Interviewer: The target is the outer-membrane lipoprotein LolB from Azonexus: MKNRLAGGLTAILLLAGCAQLPAPPPTTARDAIGDFTVDGRFALKITAIDGRAENSGGRLSWTHANGGDRVLLANPLGIGIAEIDAGPGRASLRTSDGKTWVGDDADRLLAEVTGQPLPVSRLPAWLLGRPAAGGQLGRDAQGRPAHLSEAGWQIDYAYADDNPDALPTRLTAQGERIELRLRLETWKTLP

The starting design is an 88-residue minibinder: MEGLSKEEKIELTKFMLEIVDIPYQAVNKKASKVFYEEDVLAEAVEKTGTGKEELKIVRAIKKALLKEARFYYNQLEYLDSKLEELEQ

Structure prediction before any mutation:
């Protein structure tokens, strides 16, 4: 611009070129989250084909980072009972009795070991309100995830306040014979 | 020392671990079921504002079960430590 009139055209061209291509950045803090840790409680109801239900619950810590997931489950006393470690093409499950299972797909591994089709691979995205292709997301009055349906699962969210950027304090995932209830007590995110 | 050999102490300690583990597992299973029922009731209280006294009762039951579980867990930890010492 100090070469005055010639510099003015150059500056205009630079601004115009920059404005045409990129998608807008994420519009909420939630949309920007890449990695997280959430600590809280889980409650699980499993209904057998014969109608018999088994209820259980305990504590959990979920870390989603570096392209993978680590889930620590504890009994109500807080003593660890299982650790699930998963990522692309890799999964392991270790139980407190020292048994270890290894595989290449966390959902398949968990189903083979527990007999329960828990979609562990999808839960990180559901925790952030991010449906897969073919999924449907409903939002509340604040624009936050309120209900998500995906692949035969129904996910419901609850929040402590009306902050549009709030992360949920509850998540309930309902499948055919599985109800998973999470109380999400402490979040840490990047960003 | 009650006149027991090292091998007899090991077997007695293993037996005591088995005896204590039975009620430990039973109380944890009860606590786990109560944990589910508490969560369902807590959500209902959050949504409706009713059921607070029932929630207090369920939480008191949970607390009692956790106290009992902690007692058994502490005994198991002690016995495991004794077994490790005996087997070194």
């Amino acid at each position: 611009m100090k070469n005055r009139l010639a510099g003015g055209l150059t500056a205009i061209l630079l601004l115009a070129g920059c404005a045409q291509l990129p998608a807008p950045p994420p519009t909420t803090a939630r949309d920007a989250i890449g990695d997280f840790t959430v600590d809280g409680r889980f409650a699980l109801k499993i209904t057998a084909i014969d109608g018999r239900a088994e209820n259980s619950g305990g504590r959990l810590s979920w870390t989603h980072a570096n392209g993978g997931d680590r889930v620590l489950l504890a009994n109500p006393l807080g003593i660890g009972i299982a650790e699930i470690d998963a990522g692309p093409g890799r999964a392991s499950l270790r139980t407190s009795d020292g048994k270890t299972w290894v595989g290449d797909d966390a959902d398949r591994l968990l189903a083979e070991v527990t007999g329960q089709p828990l979609p562990v691979s999808r839960l990180p995205a559901w925790l952030l309100g991010r449906p897969a292709a073919g999924g449907q997301l409903g939002r509340d009055a604040q624009g936050r995830p309120a209900h998500l349906s995906e692949a035969g699962w129904q996910i419901d969210y609850a929040y402590a306040d009306d902050n549009p950027d709030a992360l949920p304090t509850r998540l309930t995932a309902q499948g055919e014979r599985i109800e998973l209830r999470l109380r999400l007590e402490t979040w840490k995110t990047l960003p | 020392m009650e006149g027991l050999s090292k091998e007899e102490k090991i077997e007695l300690t293993k037996f005591m671990l088995e005896i204590v583990d039975i009620p430990y597992q039973a109380v944890n299973k009860k606590a786990s079921k109560v944990f589910y029922e508490e969560d369902v009731l807590a959500e209902a209280v959050e949504k409706t504002g009713t059921g607070k006294e029932e929630l207090k009762i369920v939480r008191a039951i949970k607390k009692a079960l956790l106290k009992e579980a902690r007692f058994y867990y502490n005994q198991l930890e002690y016995l495991d430590s004794k077994l490790e010492e005996l087997e070194q």

Where do they meet?

Designer: The binder's first helix lies across target strands carrying R41, R170, R181 and R183, and its second meets the target loop around P76, L77 and I79. All structures and binding effects here are computed, not observed.

Interviewer: Take E38->Q with V40->M. Binder E38 forms a salt bridge with target R41, and V40 rests against target R181. Is weaker binding predicted than for the starting design?

Designer: Yes, much weaker binding is predicted. M40 still meets R181, but Q38 only grazes R41. Losing the charge pair is a plausible cause, though the replacements aren't separated.

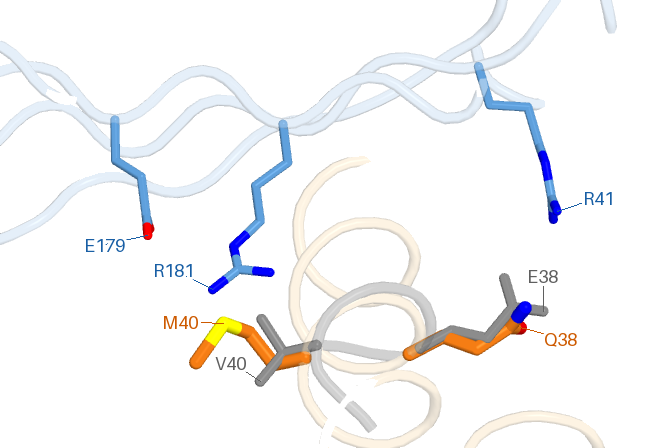
E38->Q and V40->M near target R41, E179 and R181, with old side chains gray, new ones orange and target residues blue. These views use one predicted model apiece and draw its polar contacts as dashes; only those that persist from model to model count as bonds in the text.

Interviewer: Now S32->L with A42->G. Binder S32 touches target S56 and P76 and hydrogen-bonds to the G57 backbone; A42 skims target R170 and R183. Would this be expected to bind less well?

Designer: Yes, far less well in the prediction, with no reliable placement on the target. Leucine lacks serine's hydroxyl and glycine can loosen a helix, so either could be responsible.

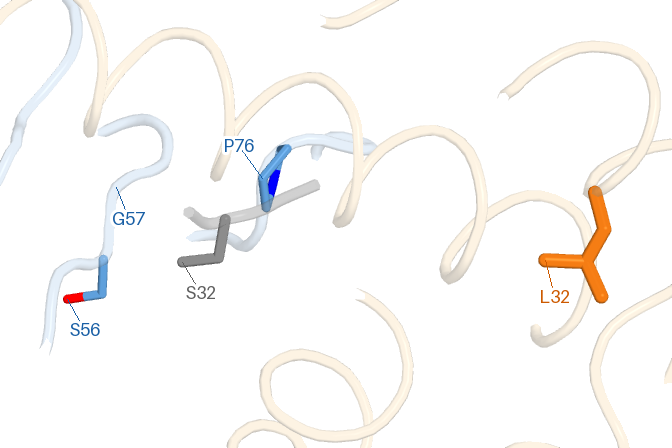
S32->L overlaid on the earlier pose, by target S56, G57 and P76.

Interviewer: Suppose the start acquires A42->M and E43->D. Binder A42 hardly reaches the target, while E43 touches target R170 and pairs with R181. Which way would predicted binding move?

Designer: Upward, most likely, making this the current lead. M42 lies against R183, and D43 forms salt bridges with R170 and R181. Added packing and better-placed charge may both help, despite some lost contacts nearby.

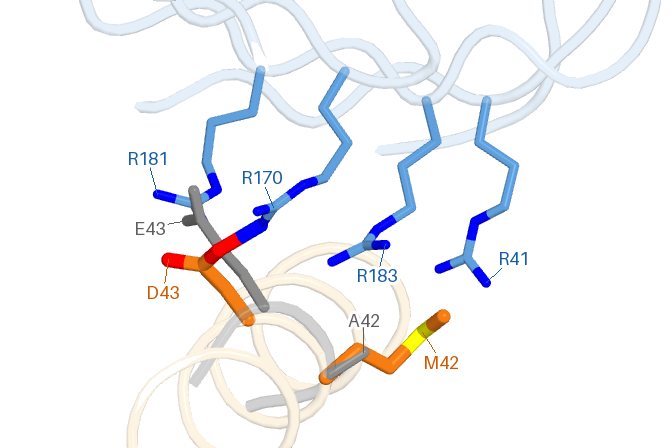
A42->M and E43->D by target R41, R170, R181 and R183.

Interviewer: Binder Y36 lies against target A43, L44, K45 and N55 and hydrogen-bonds to E179; Y73 touches target L77 and I79. Is Y36->H with Y73->L favourable or unfavourable?

Designer: Neither; it looks neutral in the prediction, so the current lead stays. H36 gives up K45 and E179 but adds S56, and L73 keeps I79. A smaller ring apparently covers enough of the strands.

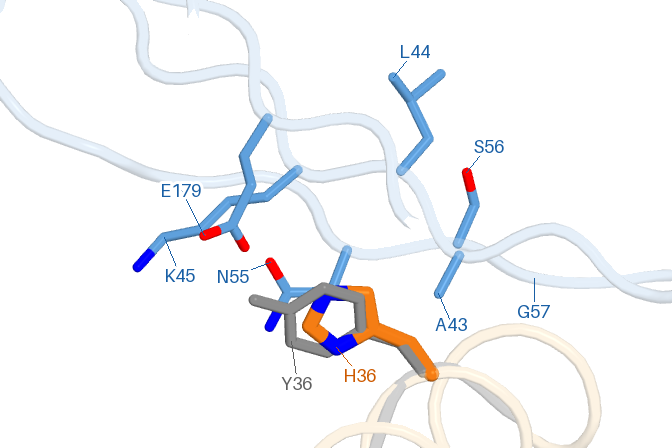
Y36->H among target A43, L44, K45, N55, S56 and E179.

Interviewer: Should K33->S with Y36->N be kept for affinity maturation? In the current lead, binder K33 only brushes target E54 and N55, and Y36 is as before.

Designer: No; the computed loss of binding is large. S33 is marginal too, while N36 retains only A43 and N55. I suspect the missing ring, without excluding the serine.

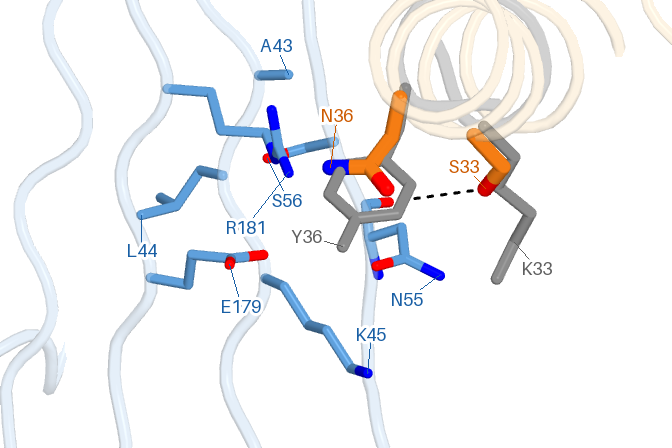
K33->S and Y36->N near target A43, L44, K45 and N55.

Interviewer: Binder F35 touches target R41, G57, G58 and P76, with a backbone hydrogen bond to R41; D43 pairs with target R170 and R181. What happens with F35->L and D43->Y?

Designer: Predicted binding stays about level, and neither is kept. L35 retains G57 and P76, and Y43 leans on R170 without salt bridges. Binder D39 regains a bridge to R170, which may compensate.

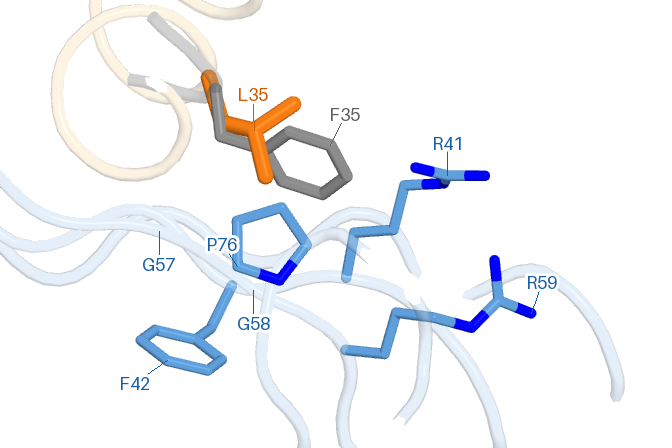
F35->L near target R41, G57, G58 and P76.

Interviewer: Consider Y36->K alone, replacing the ring beside target A43, L44, K45 and N55. Is weaker binding expected?

Designer: Yes, a steep drop is expected, and the binder finds no dependable pose. Lysine presumably fails to supply the flat surface, and brings positive charge near target K45 and R181.

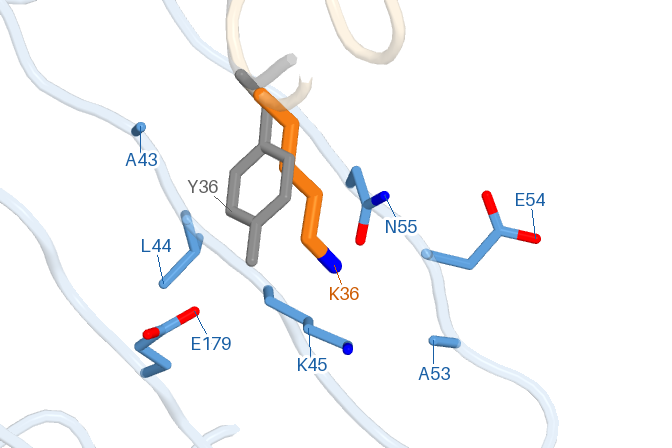
Y36->K overlaid on the earlier pose, near target A43, K45, N55 and E179.

Interviewer: Would S32->H with E38->A be predicted to bind less well? Binder S32 hydrogen-bonds to target G57, and E38 pairs with target R41.

Designer: Yes, far less well by prediction, again without a trustworthy pose. Histidine may crowd the strand and alanine cannot pair with arginine, but their shares of the loss are unknown.

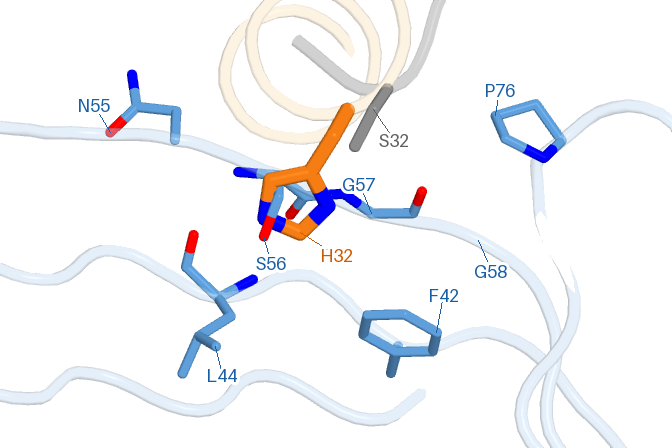
S32->H overlaid on the earlier pose, near target S56, G57 and P76.

Interviewer: Imagine the current lead acquires F35->E and K47->D. Binder F35 spans target R41, G57, G58 and P76, and K47 sits near target R170, positive beside positive. Where does modelled binding go?

Designer: Most likely up, and this candidate becomes the current lead. E35 forms a salt bridge with R41 and still touches G57; D47 pairs with R170, and binder D43 now reaches R183. Better charge matching probably explains it, though neither replacement can claim the credit alone.

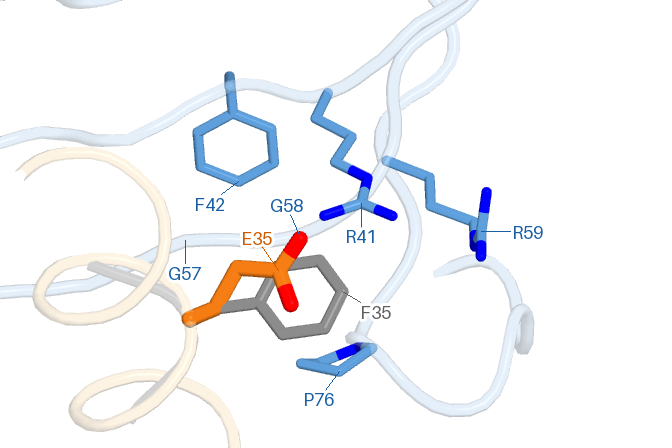
F35->E near target R41, G57, G58 and P76.

Interviewer: How would you class S32->L with K62->W? Binder S32 sits against target S56 and bonds to G57; K62, on the second helix, lies near the like-charged target R41.

Designer: Strongly unfavourable in the model. L32 touches N55, S56, G57 and P76 but loses the hydrogen bonds, and W62 scarcely reaches R41. Leucine at 32 now features in two poor candidates, suggesting that bulk cannot replace those bonds.

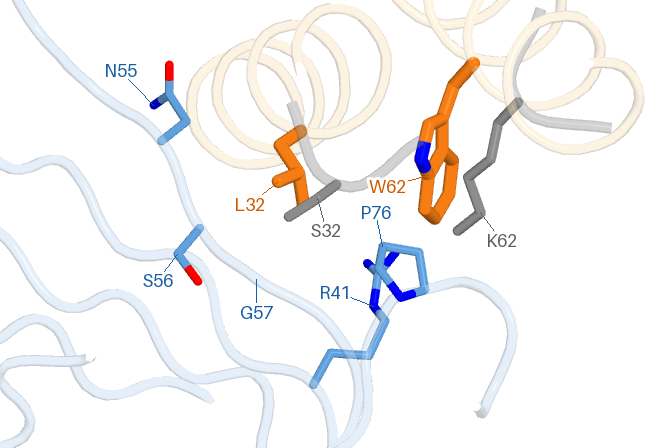
S32->L and K62->W near target R41, S56, G57 and P76.

Interviewer: Should Y36->I be carried forward? Binder Y36 now touches target R181 as well as A43, L44, K45, N55 and E179.

Designer: No; it seems to undermine predicted binding. I36 reaches only A43, N55 and S56, and binder S32 loses its backbone-to-backbone bond with G57. Ring shape may matter more here than hydrophobicity.

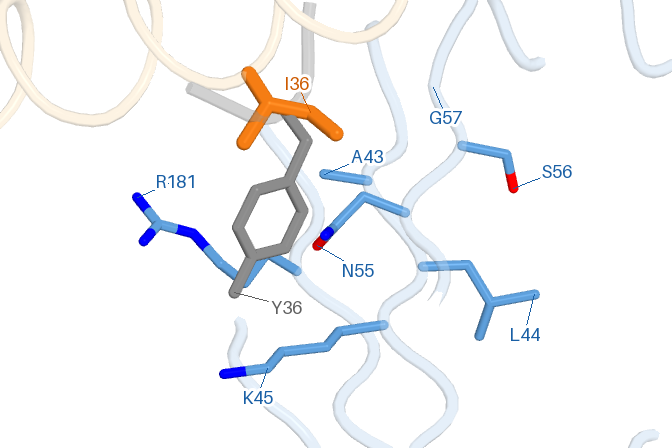
Y36->I among target A43, L44, K45, N55, S56 and R181.

Interviewer: What happens with S32->P and K33->S? Binder S32 bonds to target G57, and K33 now pairs with target E54.

Designer: Computed binding deteriorates sharply. P32 touches S56 and P76 and keeps the backbone bond to G57, but has no hydroxyl to add another. S33 trades the salt bridge for a hydrogen bond to the N55 backbone. The lost hydroxyl, or proline straining the helix, may be the cause.

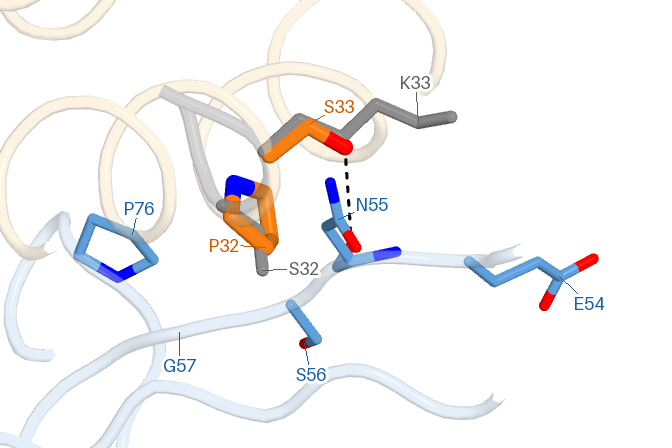
S32->P and K33->S by target E54, N55, S56, G57 and P76.

Interviewer: Take D39->I. Binder D39 touches target A43 and forms salt bridges with R181 and R183. Is weaker binding predicted here?

Designer: No; better binding is predicted, and this becomes the current lead. I39 nestles against target R41, F42, A43, R181 and R183. Arginine side chains have nonpolar stems, and covering them apparently outweighs the salt bridges, perhaps because neighbouring binder acids already meet the charged tips.

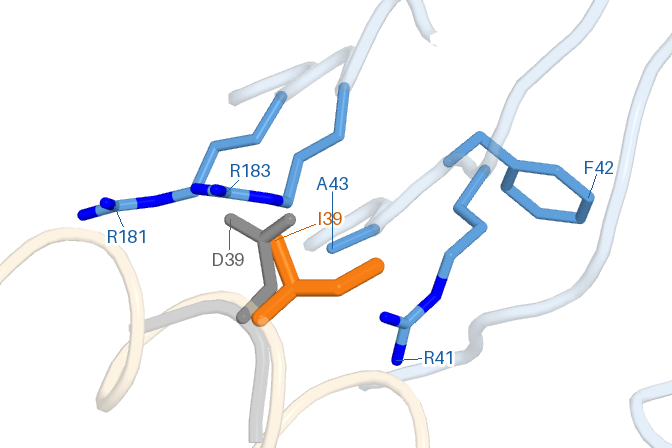
D39->I among target R41, F42, A43, R181 and R183.

Interviewer: Would E35->A with Y73->F be expected to bind less well? Binder E35 pairs with target R41 and touches G57 and P76; Y73 rests on target L77 and I79.

Designer: No, about as well in the prediction, so the current lead stands. A35 keeps G57 and P76, and F73 keeps L77 and I79. The salt bridge from 35 and the hydroxyl at 73 both look dispensable.

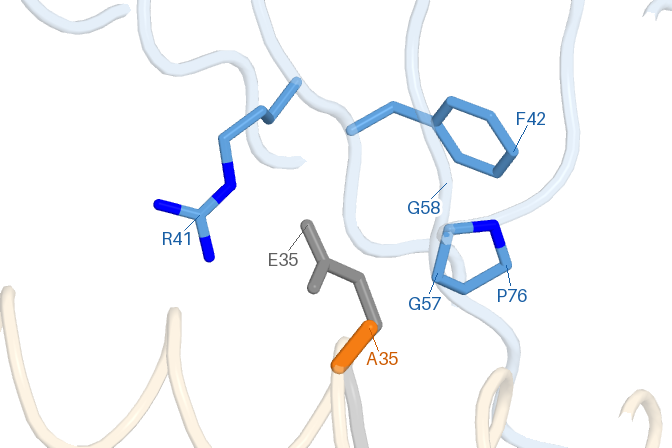
E35->A near target R41, G57 and P76.

Interviewer: If the current lead acquires K33->Y, where binder K33 pairs with target E54, which way would predicted binding move?

Designer: Probably nowhere, and it isn't adopted. Y33 rests against target N55 instead, so either the salt bridge contributes little or the new contact offsets it.

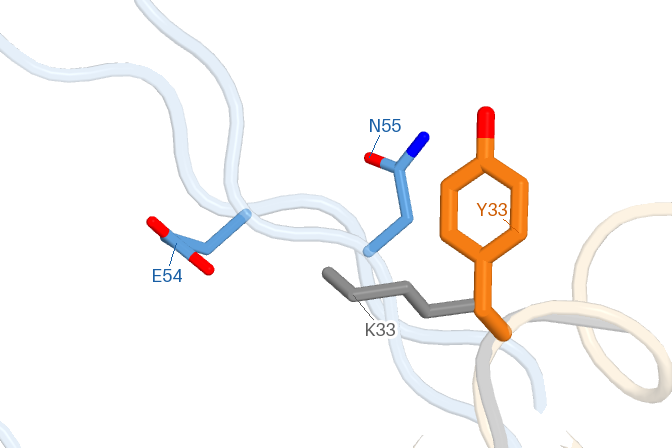
K33->Y by target E54 and N55.

Interviewer: Which design comes out best?

Designer: The one carrying F35->E, D39->I, A42->M, E43->D and K47->D. It is predicted to bind far better than the start, through a confidently modelled interface: MEGLSKEEKIELTKFMLEIVDIPYQAVNKKASKVEYEEIVLMDAVEDTGTGKEELKIVRAIKKALLKEARFYYNQLEYLDSKLEELEQ

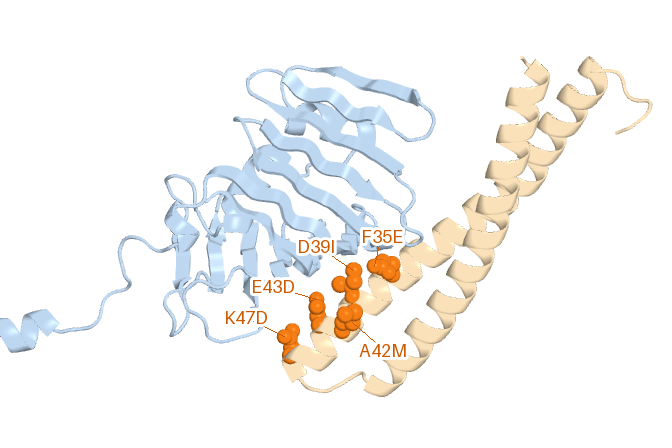
The final complex, with the target pale blue, the binder pale orange and side chains that differ from the start as orange spheres.

Interviewer: What does this target want from a binder?

Designer: The predictions favor a nonpolar centre with acidic flanks. On the binder, that means isoleucine at 39 and methionine at 42 against the arginine-rich strands, glutamate at 38 facing target R41, and acids at 43, 46 and 47 facing the target's R170, R181 and R183 cluster. They favor serine at 32, bonded to target G57, and a ring at 36, with nonpolar residues at 66 and 73 covering the target loop. Positions 33, 35 and 73 tolerate some change.

They argue against lysine or isoleucine at 36, and probably asparagine. Replacing S32 or neutralising E38 also looks costly, although those replacements always come paired with another.